The target is the peptidase M12A domain of zinc metalloproteinase nas-6 from Caenorhabditis elegans.

Target sequence: NALKNKQLTWEGGVIPYEMDTAFSPNEIKILEKAFDSYRRTTCIRFEKREGQTDYLNIVKGYGCYSQVGRTGGKQEISLGRGCFFHEIIVHELMHSVGFWHEHSRADRDDHIKINWDNILPGMKSQFDKISAVLQDLQGENYDYKSIMHYDSTAFSRNGRNTIETVENGFTQVIGTAMDLSPLDIVKINKLYSCK

Starting nanobody, numbered sequentially along the chain: EVQLVESGGGLVQPGGSLRLSCAASGFTFSNFLMSWVRQAPGKGLEWVATINQDGDEIDYVDSVKGRFTISRDNAKKSLYLQMNSLRAEDTAVYYCAKYYGSGRGYWSRGQGTLVTVSS

Modelled complex:
Amino acid sequence: NALKNKQLTWEGGVIPYEMDTAFSPNEIKILEKAFDSYRRTTCIRFEKREGQTDYLNIVKGYGCYSQVGRTGGKQEISLGRGCFFHEIIVHELMHSVGFWHEHSRADRDDHIKINWDNILPGMKSQFDKISAVLQDLQGENYDYKSIMHYDSTAFSRNGRNTIETVENGFTQVIGTAMDLSPLDIVKINKLYSCK
Amino acid sequence: EVQLVESGGGLVQPGGSLRLSCAASGFTFSNFLMSWVRQAPGKGLEWVATINQDGDEIDYVDSVKGRFTISRDNAKKSLYLQMNSLRAEDTAVYYCAKYYGSGRGYWSRGQGTLVTVSS
């Protein structure tokens, strides 16, 4: 589910970035591999900042997180300890590009069941839908294979499923993506009008 | 149902070694990042190490780098932590965790195994 407000996208698909902490050569290599996933399949380009006002500041914060889309000025993307894995970085970058989690789609209840009783106390808000006025489904189907989809036991208090798919056979598929799915690529290219 | 069963903890002197094991069931083990996390008495959870599906991307918390080695055997659905040069500060309950990839910091975990490092 993409940003509805196109003013919160990055002009021309170019996302300027800085790295404001010491990252190792291996961490830089993994980050560059994630950038390459976008370069090979979309018009999104992560480029070193050369004075742009709006940019990503890539930091070793606490945990793995990003803001959705271009929020204005310097904005952080945190890739802390435990975050330097290809699929995790690709996921966080897709937030920066302009996408929320797949399970937060307005139509998610047609495609998944949330087992609220299995969710850790205090973590239920992670399973909320994004307001319909903020998101655009772009006319695209719900994607169980999206890099933006939680797995079936995300935030489980007891090892049981917190998410089950309505379509049979996909509960073991959600959350297993290791890169952008074909439909993730289509959605990015739609949002940015890539050729 | 995901089940993660840790073993191999015990009492060891400073400078000693232990090897922790984790048996996994109820999910396709080879599809997921796997981690060790630990909780010292009276403290919060601390991430220790993570290994990707194929074992070719690995990261550790700084305090254990060079002393601990995470590994996995996908055929046996098992995760391991070799702990060398143990220190008193390594005393904790160690948990095997199914890492919820896709940018998640939260994990499904087992019951833990206690490691005590004491003279």

All structures and changes in binding described here are computed predictions, not measurements.

## Variant 1: Asn31Gly/Tyr100Ser

The starting nanobody is the current lead. It cannot be placed reliably on the target, so its contacts are unknown. What is the verdict on Asn31Gly in its CDR1 loop with Tyr100Ser in CDR3?

Unfavourable, with weaker predicted binding. The variant's placement is also uncertain, so no contact explains the decline.

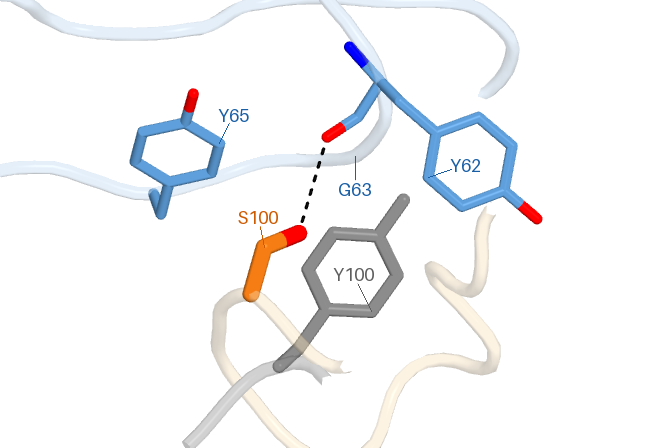
Tyr100Ser near target Tyr62, Gly63 and Tyr65 (blue), with the old side chain (gray) overlaid on the pose of the new (orange). Here and below, any dashes link polar atoms that lie close in one sampled model; some don't hold up in repeat predictions, and the text doesn't count them.

## Variant 2: Asn31Glu/Tyr99Val

Weaker or stronger: the binder with Asn31Glu/Tyr99Val, which adds a negative charge to CDR1 and removes an aromatic ring from CDR3?

Weaker, by prediction. There is no dependable pose, and the effects of the two mutations cannot be separated.

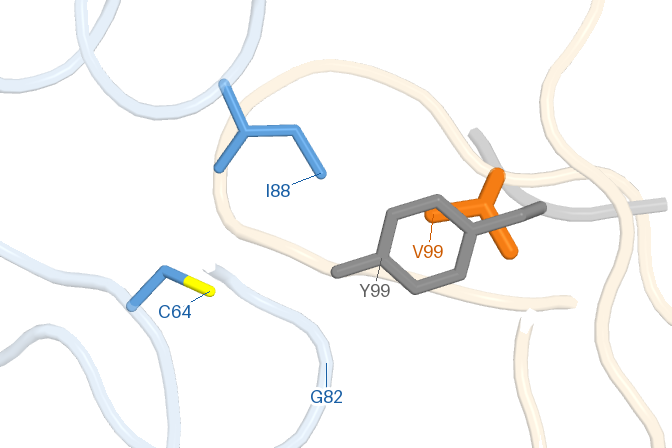
Tyr99Val with target Cys64, Gly82 and Ile88.

## Variant 3: Arg104Leu

Arg104Leu replaces a positive CDR3 side chain with a hydrophobic one. What is the expected affinity change?

None to speak of, and the mutation is not kept. How the binder sits remains unresolved.

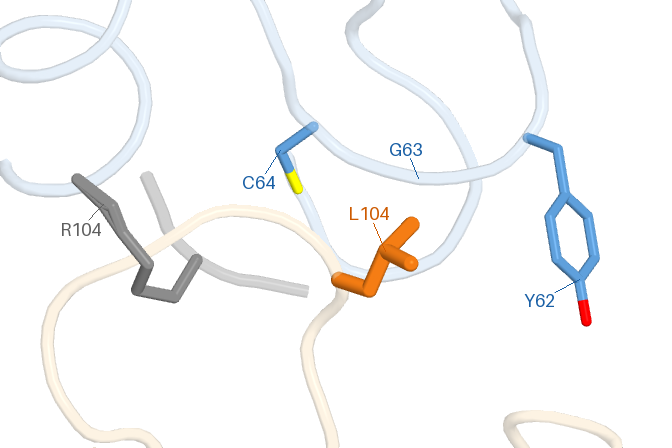
Arg104Leu in overlay, with target Tyr62, Gly63 and Cys64.

## Variant 4: Gly103Tyr

Gly103Tyr puts a large ring where CDR3 has no side chain. What is the binding outcome?

A predicted reduction. No contacts can be assigned, but glycine allows backbone shapes that tyrosine disfavours, and the loop may need that freedom.

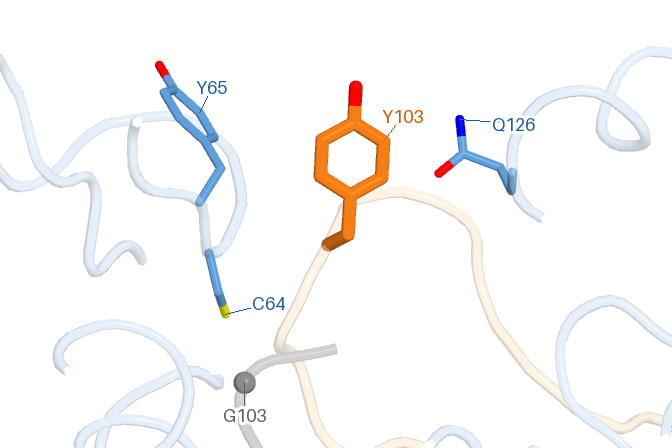
Gly103Tyr in overlay, with target Cys64, Tyr65 and Gln126.

## Variant 5: Leu33Asn/Tyr100His

Leu33Asn makes a CDR1 position polar, while Tyr100His gives CDR3 a smaller ring. Is binding lost?

Yes, modelled binding declines. Losing leucine's hydrophobic surface could matter, though no trustworthy structure supports that guess.

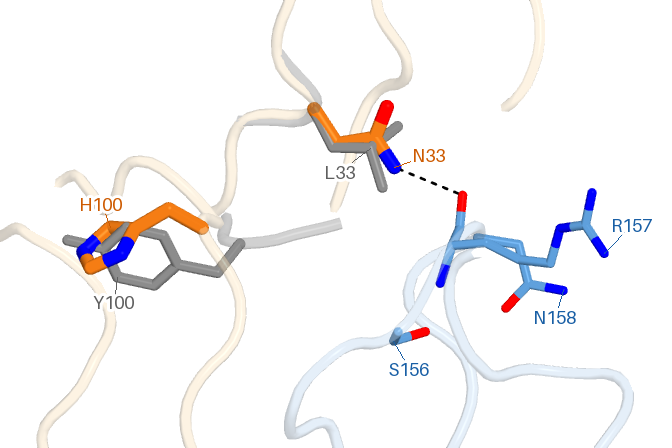
Leu33Asn/Tyr100His in overlay, with target Ser156, Arg157 and Asn158.

## Variant 6: Gln53His/Gly103Ile

Gln53His trades an amide for a ring in CDR2, and Gly103Ile adds a branched side chain to CDR3. What does the pair do to affinity?

It lowers predicted affinity, and the pose stays uncertain. This fits a preference for glycine at binder position 103, although His53 may also be responsible.

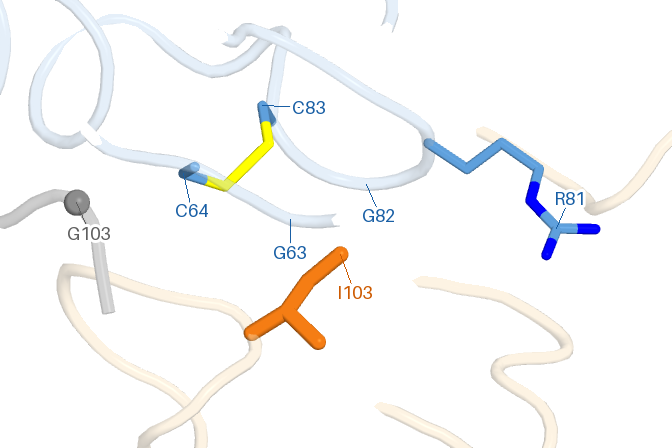
Gly103Ile in overlay, with target Cys64, Arg81, Gly82 and Cys83.

## Variant 7: Gln53Ile/Ser102Asn

What is the verdict on Gln53Ile/Ser102Asn, which removes a hydrogen-bonding group from CDR2 and enlarges a polar residue in CDR3?

Unfavourable: binding is expected to weaken. The complex is too poorly defined to say why.

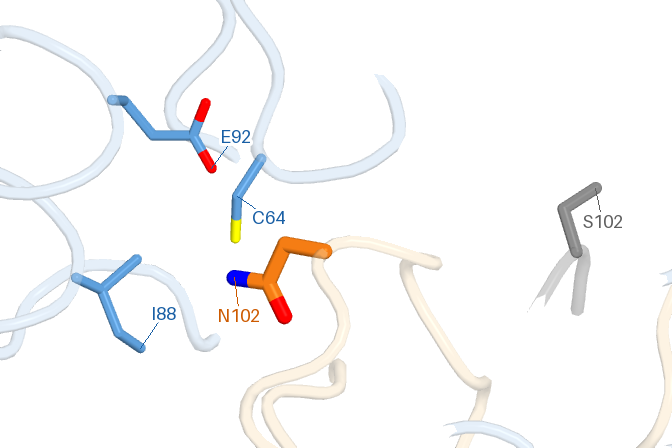
Ser102Asn in overlay, with target Cys64, Ile88 and Glu92.

## Variant 8: Asn31Glu/Glu57Val

Asn31Glu/Glu57Val adds an acid to CDR1 and takes one from CDR2. Is the binder weaker or stronger?

Weaker in the prediction, with no settled pose. Asn31Glu also features in variant 2, which casts suspicion on it without isolating it.

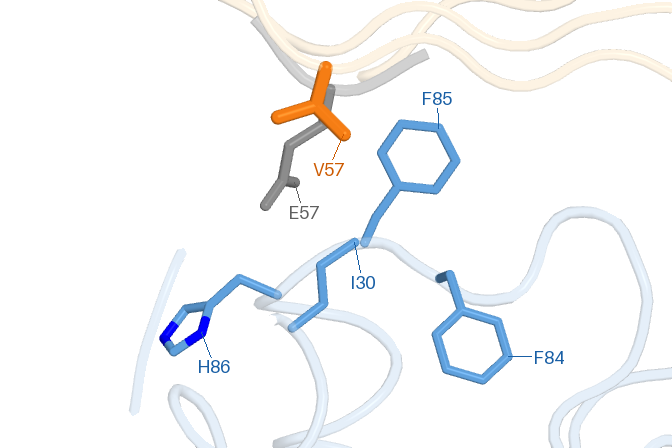
Glu57Val with target Ile30, Phe84, Phe85 and His86.

## Variant 9: Leu33Asn/Ser108Gln

Leu33Asn in CDR1 is now paired with Ser108Gln, a longer polar residue at the end of CDR3. What affinity change is expected?

A decrease. Contacts remain unknown, but as in variant 5, the binder may miss its hydrophobic Leu33.

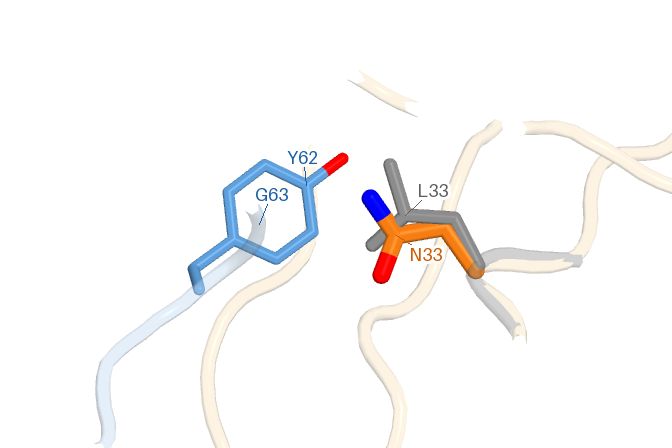
Leu33Asn in overlay, with target Tyr62 and Gly63.

## Variant 10: Gln53Lys/Tyr106Phe

Gln53Lys adds a positive charge to CDR2, and Tyr106Phe removes a hydroxyl from CDR3. How does binding fare?

It is predicted to fall, with no reliable structure to consult. Histidine, isoleucine and lysine at binder position 53 all accompany declines, though always alongside another mutation.

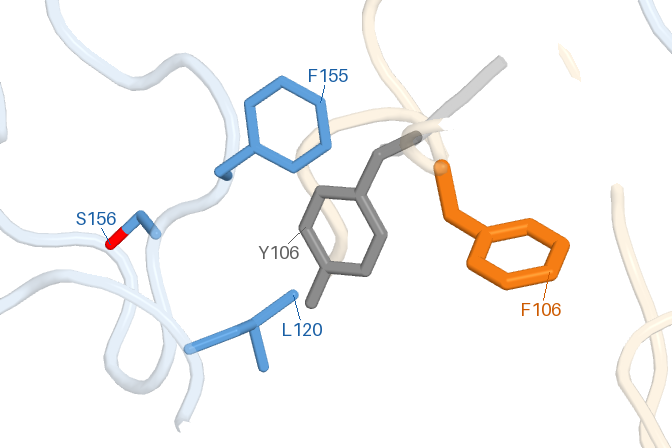
Tyr106Phe with target Leu120, Phe155 and Ser156.

## Variant 11: Glu57Thr/Tyr100Ser

The current lead is still the starting nanobody. Glu57Thr in CDR2 and Tyr100Ser in CDR3 each introduce a small hydroxyl-bearing side chain. Is binding lost?

No, predicted binding rises greatly, and this variant becomes the current lead. The binder now has a well-defined pose. Its Thr57 rests against target Phe85, while Ser100 touches target Ala154 and makes a backbone-to-backbone hydrogen bond with Asp151.

Threonine plausibly suits an aromatic neighbour better than charged glutamate does, and serine may let CDR3 approach more closely. Yet Tyr100Ser is also part of the unfavourable variant 1, so context seems to matter, and neither mutation earns sole credit.

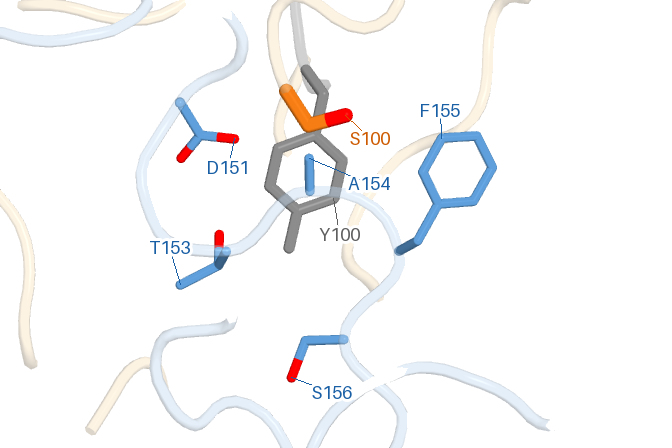
Tyr100Ser with target Asp151, Thr153, Ala154 and Phe155.

## Variant 12: Thr57Val/Trp107Asp

Binder Thr57 lies against target Phe85, while Trp107 in CDR3 has no consistent target contact. What is the verdict on Thr57Val/Trp107Asp?

Very unfavourable: predicted binding is far weaker, and the pose becomes uncertain. Valine resembles threonine in shape but lacks its hydroxyl, and the tryptophan may support the nanobody's own structure. Either loss could be responsible.

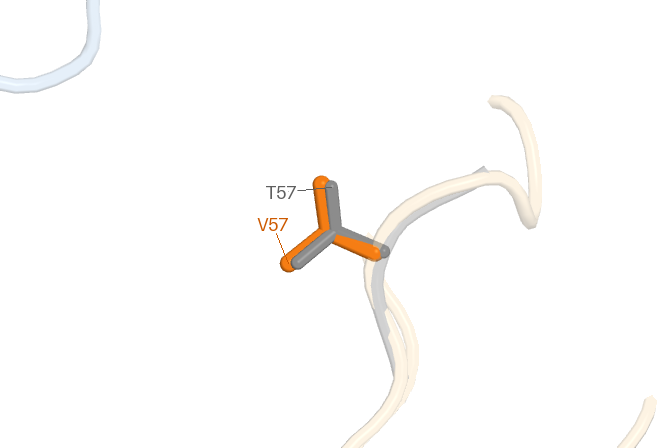
Thr57Val, with the old binder overlaid on the new pose.

## Variant 13: Asp59Val/Tyr99Asp

In CDR2, Asp59 touches target Phe85 and sits near the similarly charged target Glu27. In CDR3, Tyr99 leans on target Ile88. Weaker or stronger with Asp59Val/Tyr99Asp?

Much weaker, as modelled, with no dependable pose. Placing an acid beside hydrophobic Ile88 may cost more than any relief of repulsion, or Asp59 may itself be useful.

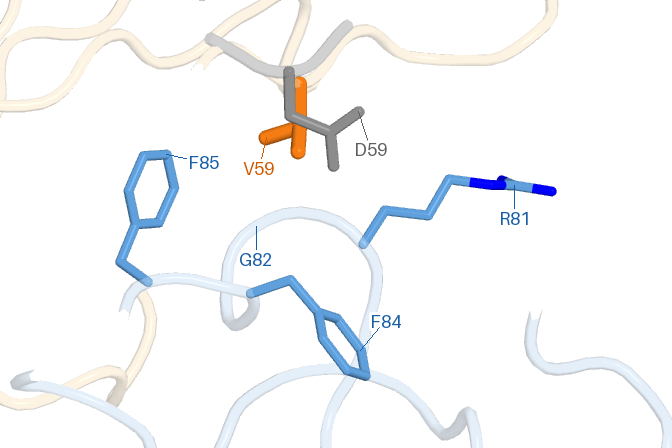
Asp59Val with target Arg81, Gly82, Phe84 and Phe85.

## Variant 14: Ile58Thr/Tyr99Arg

Ile58 in CDR2 only grazes target Phe85, and binder Tyr99 contacts target Ile88. What is the expected affinity change for Ile58Thr/Tyr99Arg?

A large increase, and both mutations join the current lead. Thr58 still just brushes Phe85, and Arg99 keeps the Ile88 contact, presumably through its hydrocarbon stem.

The contacts change elsewhere in CDR3. Ser100 gives up its contacts with target Asp151 and Ala154 for a hydrogen bond to the backbone of target Phe155. Binder Tyr106 gains contact with target Met123, and the backbone of binder Ser102 loses its hydrogen bond to target His101. The loop may be settling into a better fit, but these shifts do not clearly explain so large a gain or show which mutation drives it.

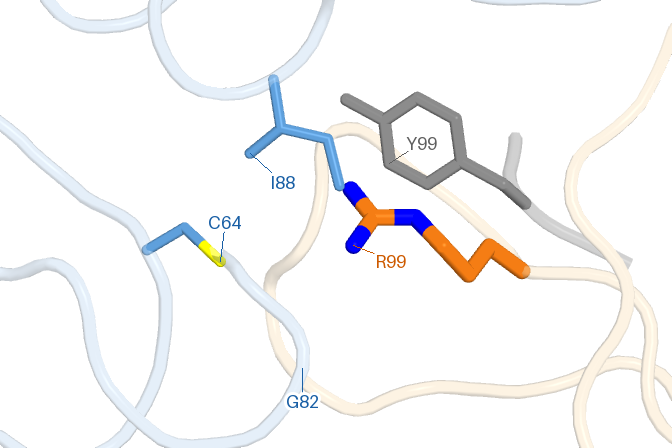
Tyr99Arg with target Cys64, Gly82 and Ile88.

## Variant 15: Thr58Val/Asp59Ile

Binder Thr58 skims target Phe85, and Asp59 lies against that residue, still near target Glu27. What is the binding outcome of making both hydrophobic with Thr58Val/Asp59Ile?

A steep predicted reduction, and the binder can no longer be placed reliably. As in variant 13, removing an apparent charge conflict brings no net benefit. This stretch of CDR2 may need some polarity, though neither variant isolates Asp59.

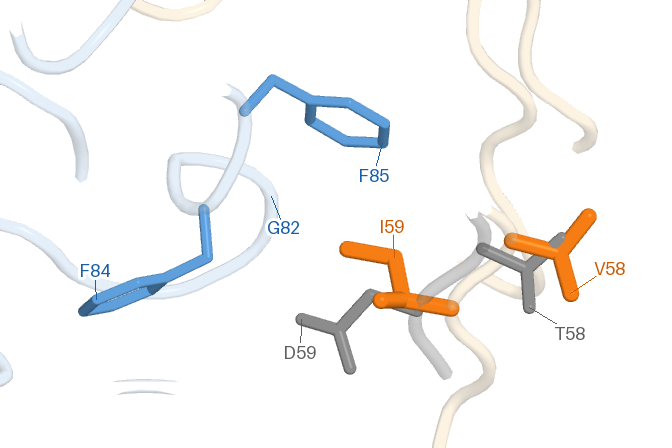
Thr58Val/Asp59Ile with target Gly82, Phe84 and Phe85.

## Variant 16: Gly101Ile

Gly101 in CDR3 makes only glancing contact with target Asp151, Ala154 and Phe155. Is binding lost with Gly101Ile?

No, predicted binding improves, and the mutation is carried into the current lead. Ile101 nestles against target Glu87 and Ile147. Binder Arg99 gains a hydrogen bond to the backbone of target Gly82, and Tyr106 meets target Leu120, while Ser100 loses its bond to target Phe155.

Because it is the only mutation, Gly101Ile earns the credit. Its hydrophobic side chain probably fills space that glycine leaves empty.

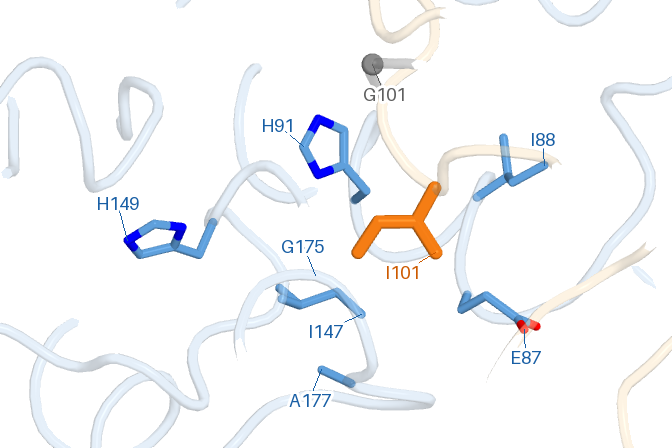
Gly101Ile in overlay, with target Glu87, Ile88, His91, Ile147 and His149.

## Variant 17: Lys98Tyr/Arg104Ile

In CDR3, Lys98 forms a salt bridge with target Asp151 and a hydrogen bond to Thr153. Binder Arg104 lightly touches target Cys64, Tyr65, Gln126 and Phe155. What does Lys98Tyr/Arg104Ile do to affinity?

It sharply lowers computed affinity, so the current lead stands. Tyr98 keeps the Thr153 bond but cannot form the salt bridge, and Ile104 settles against Cys64 and Tyr65. Elsewhere, binder Thr28 gains a hydrogen bond to target Gln172, Asp62 a salt bridge with target Arg81, and Ile101 a contact with target Ile88. Binder Glu1 loses its salt bridge with target Arg160, and Phe32 and Gln53 part from target Thr176 and Met178, respectively.

Since Arg104Leu is neutral in variant 3, the lost lysine charge is the likelier cause, although that comparison involves a different substitution and background. New contacts need not make up for those they displace.

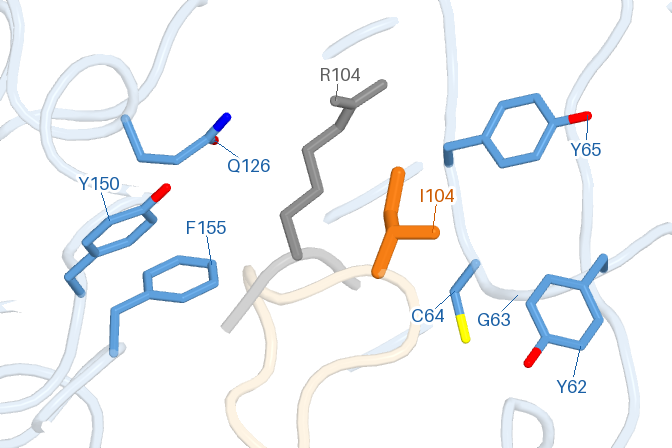
Arg104Ile with target Cys64, Tyr65, Gln126 and Phe155.

## Variant 18: Leu33Trp/Thr57Trp

Leu33 in CDR1 sits against target Phe85, Glu87 and Ile88, and Thr57 in CDR2 also meets Phe85. What is the verdict on Leu33Trp/Thr57Trp?

Strongly unfavourable, with far weaker predicted binding and no clear pose. Two bulky indole rings probably overcrowd a patch that the smaller residues already cover.

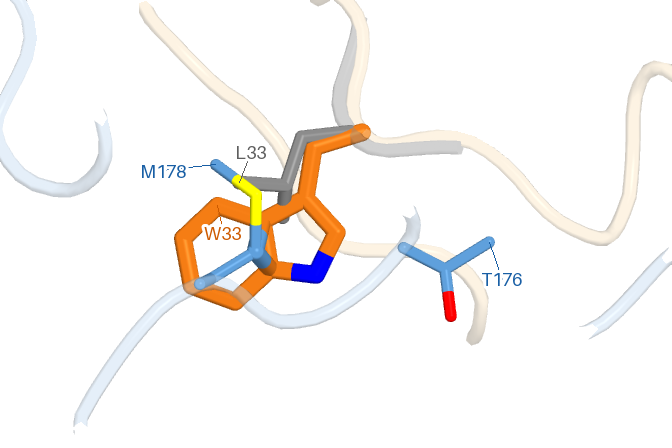
Leu33Trp in overlay, with target Thr176 and Met178.

## What this target wants from a binder

The best design overall is variant 16, carrying Glu57Thr/Ile58Thr/Tyr99Arg/Tyr100Ser/Gly101Ile. Its predicted binding is far better than that of the start, and its interface is modelled with confidence.

Final sequence: EVQLVESGGGLVQPGGSLRLSCAASGFTFSNFLMSWVRQAPGKGLEWVATINQDGDTTDYVDSVKGRFTISRDNAKKSLYLQMNSLRAEDTAVYYCAKRSISGRGYWSRGQGTLVTVSS

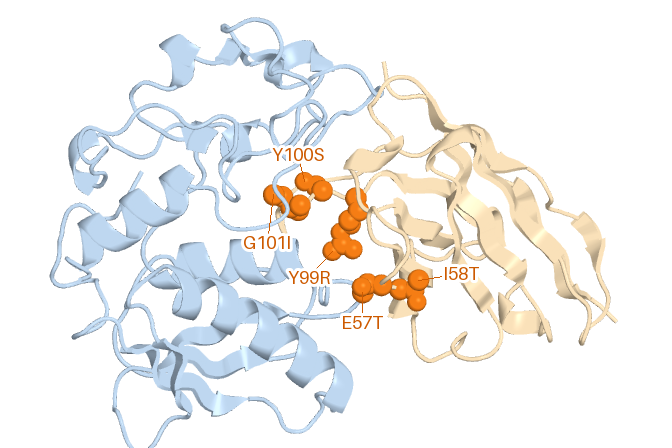
The final complex, with the target pale blue, the binder pale orange and the side chains that differ from the start as orange spheres.

Around target Phe85 and Ile88, the predictions favour modestly sized side chains. Binder Leu33 touches both, while Thr50, Asn52, Thr57 and Asp59 gather around Phe85. Nearby, binder Gln53 hydrogen-bonds to target Glu87, and framework Trp47 and Val61 meet target Arg81.

In CDR3, they favour a positive Lys98 and a small polar Ser100, both bonded to target Asp151 in the final model. The long Arg99 reaches target Gly82 and Ile88, hydrophobic Ile101 meets target Ile147, and aromatic Tyr106 covers target Leu120 and Phe155. Gly103 offers its backbone to target Glu92. Outside the loops, binder Glu1 pairs with target Arg160. Of the retained mutations, only Gly101Ile is supported in isolation.

The predictions argue against bulk at binder position 103. With the caution due to paired mutations, they also disfavour tryptophans at 33 and 57, asparagine at 33, an acid at 31 or 99, hydrophobic replacements for Asp59, and giving up Gln53, Lys98 or Trp107.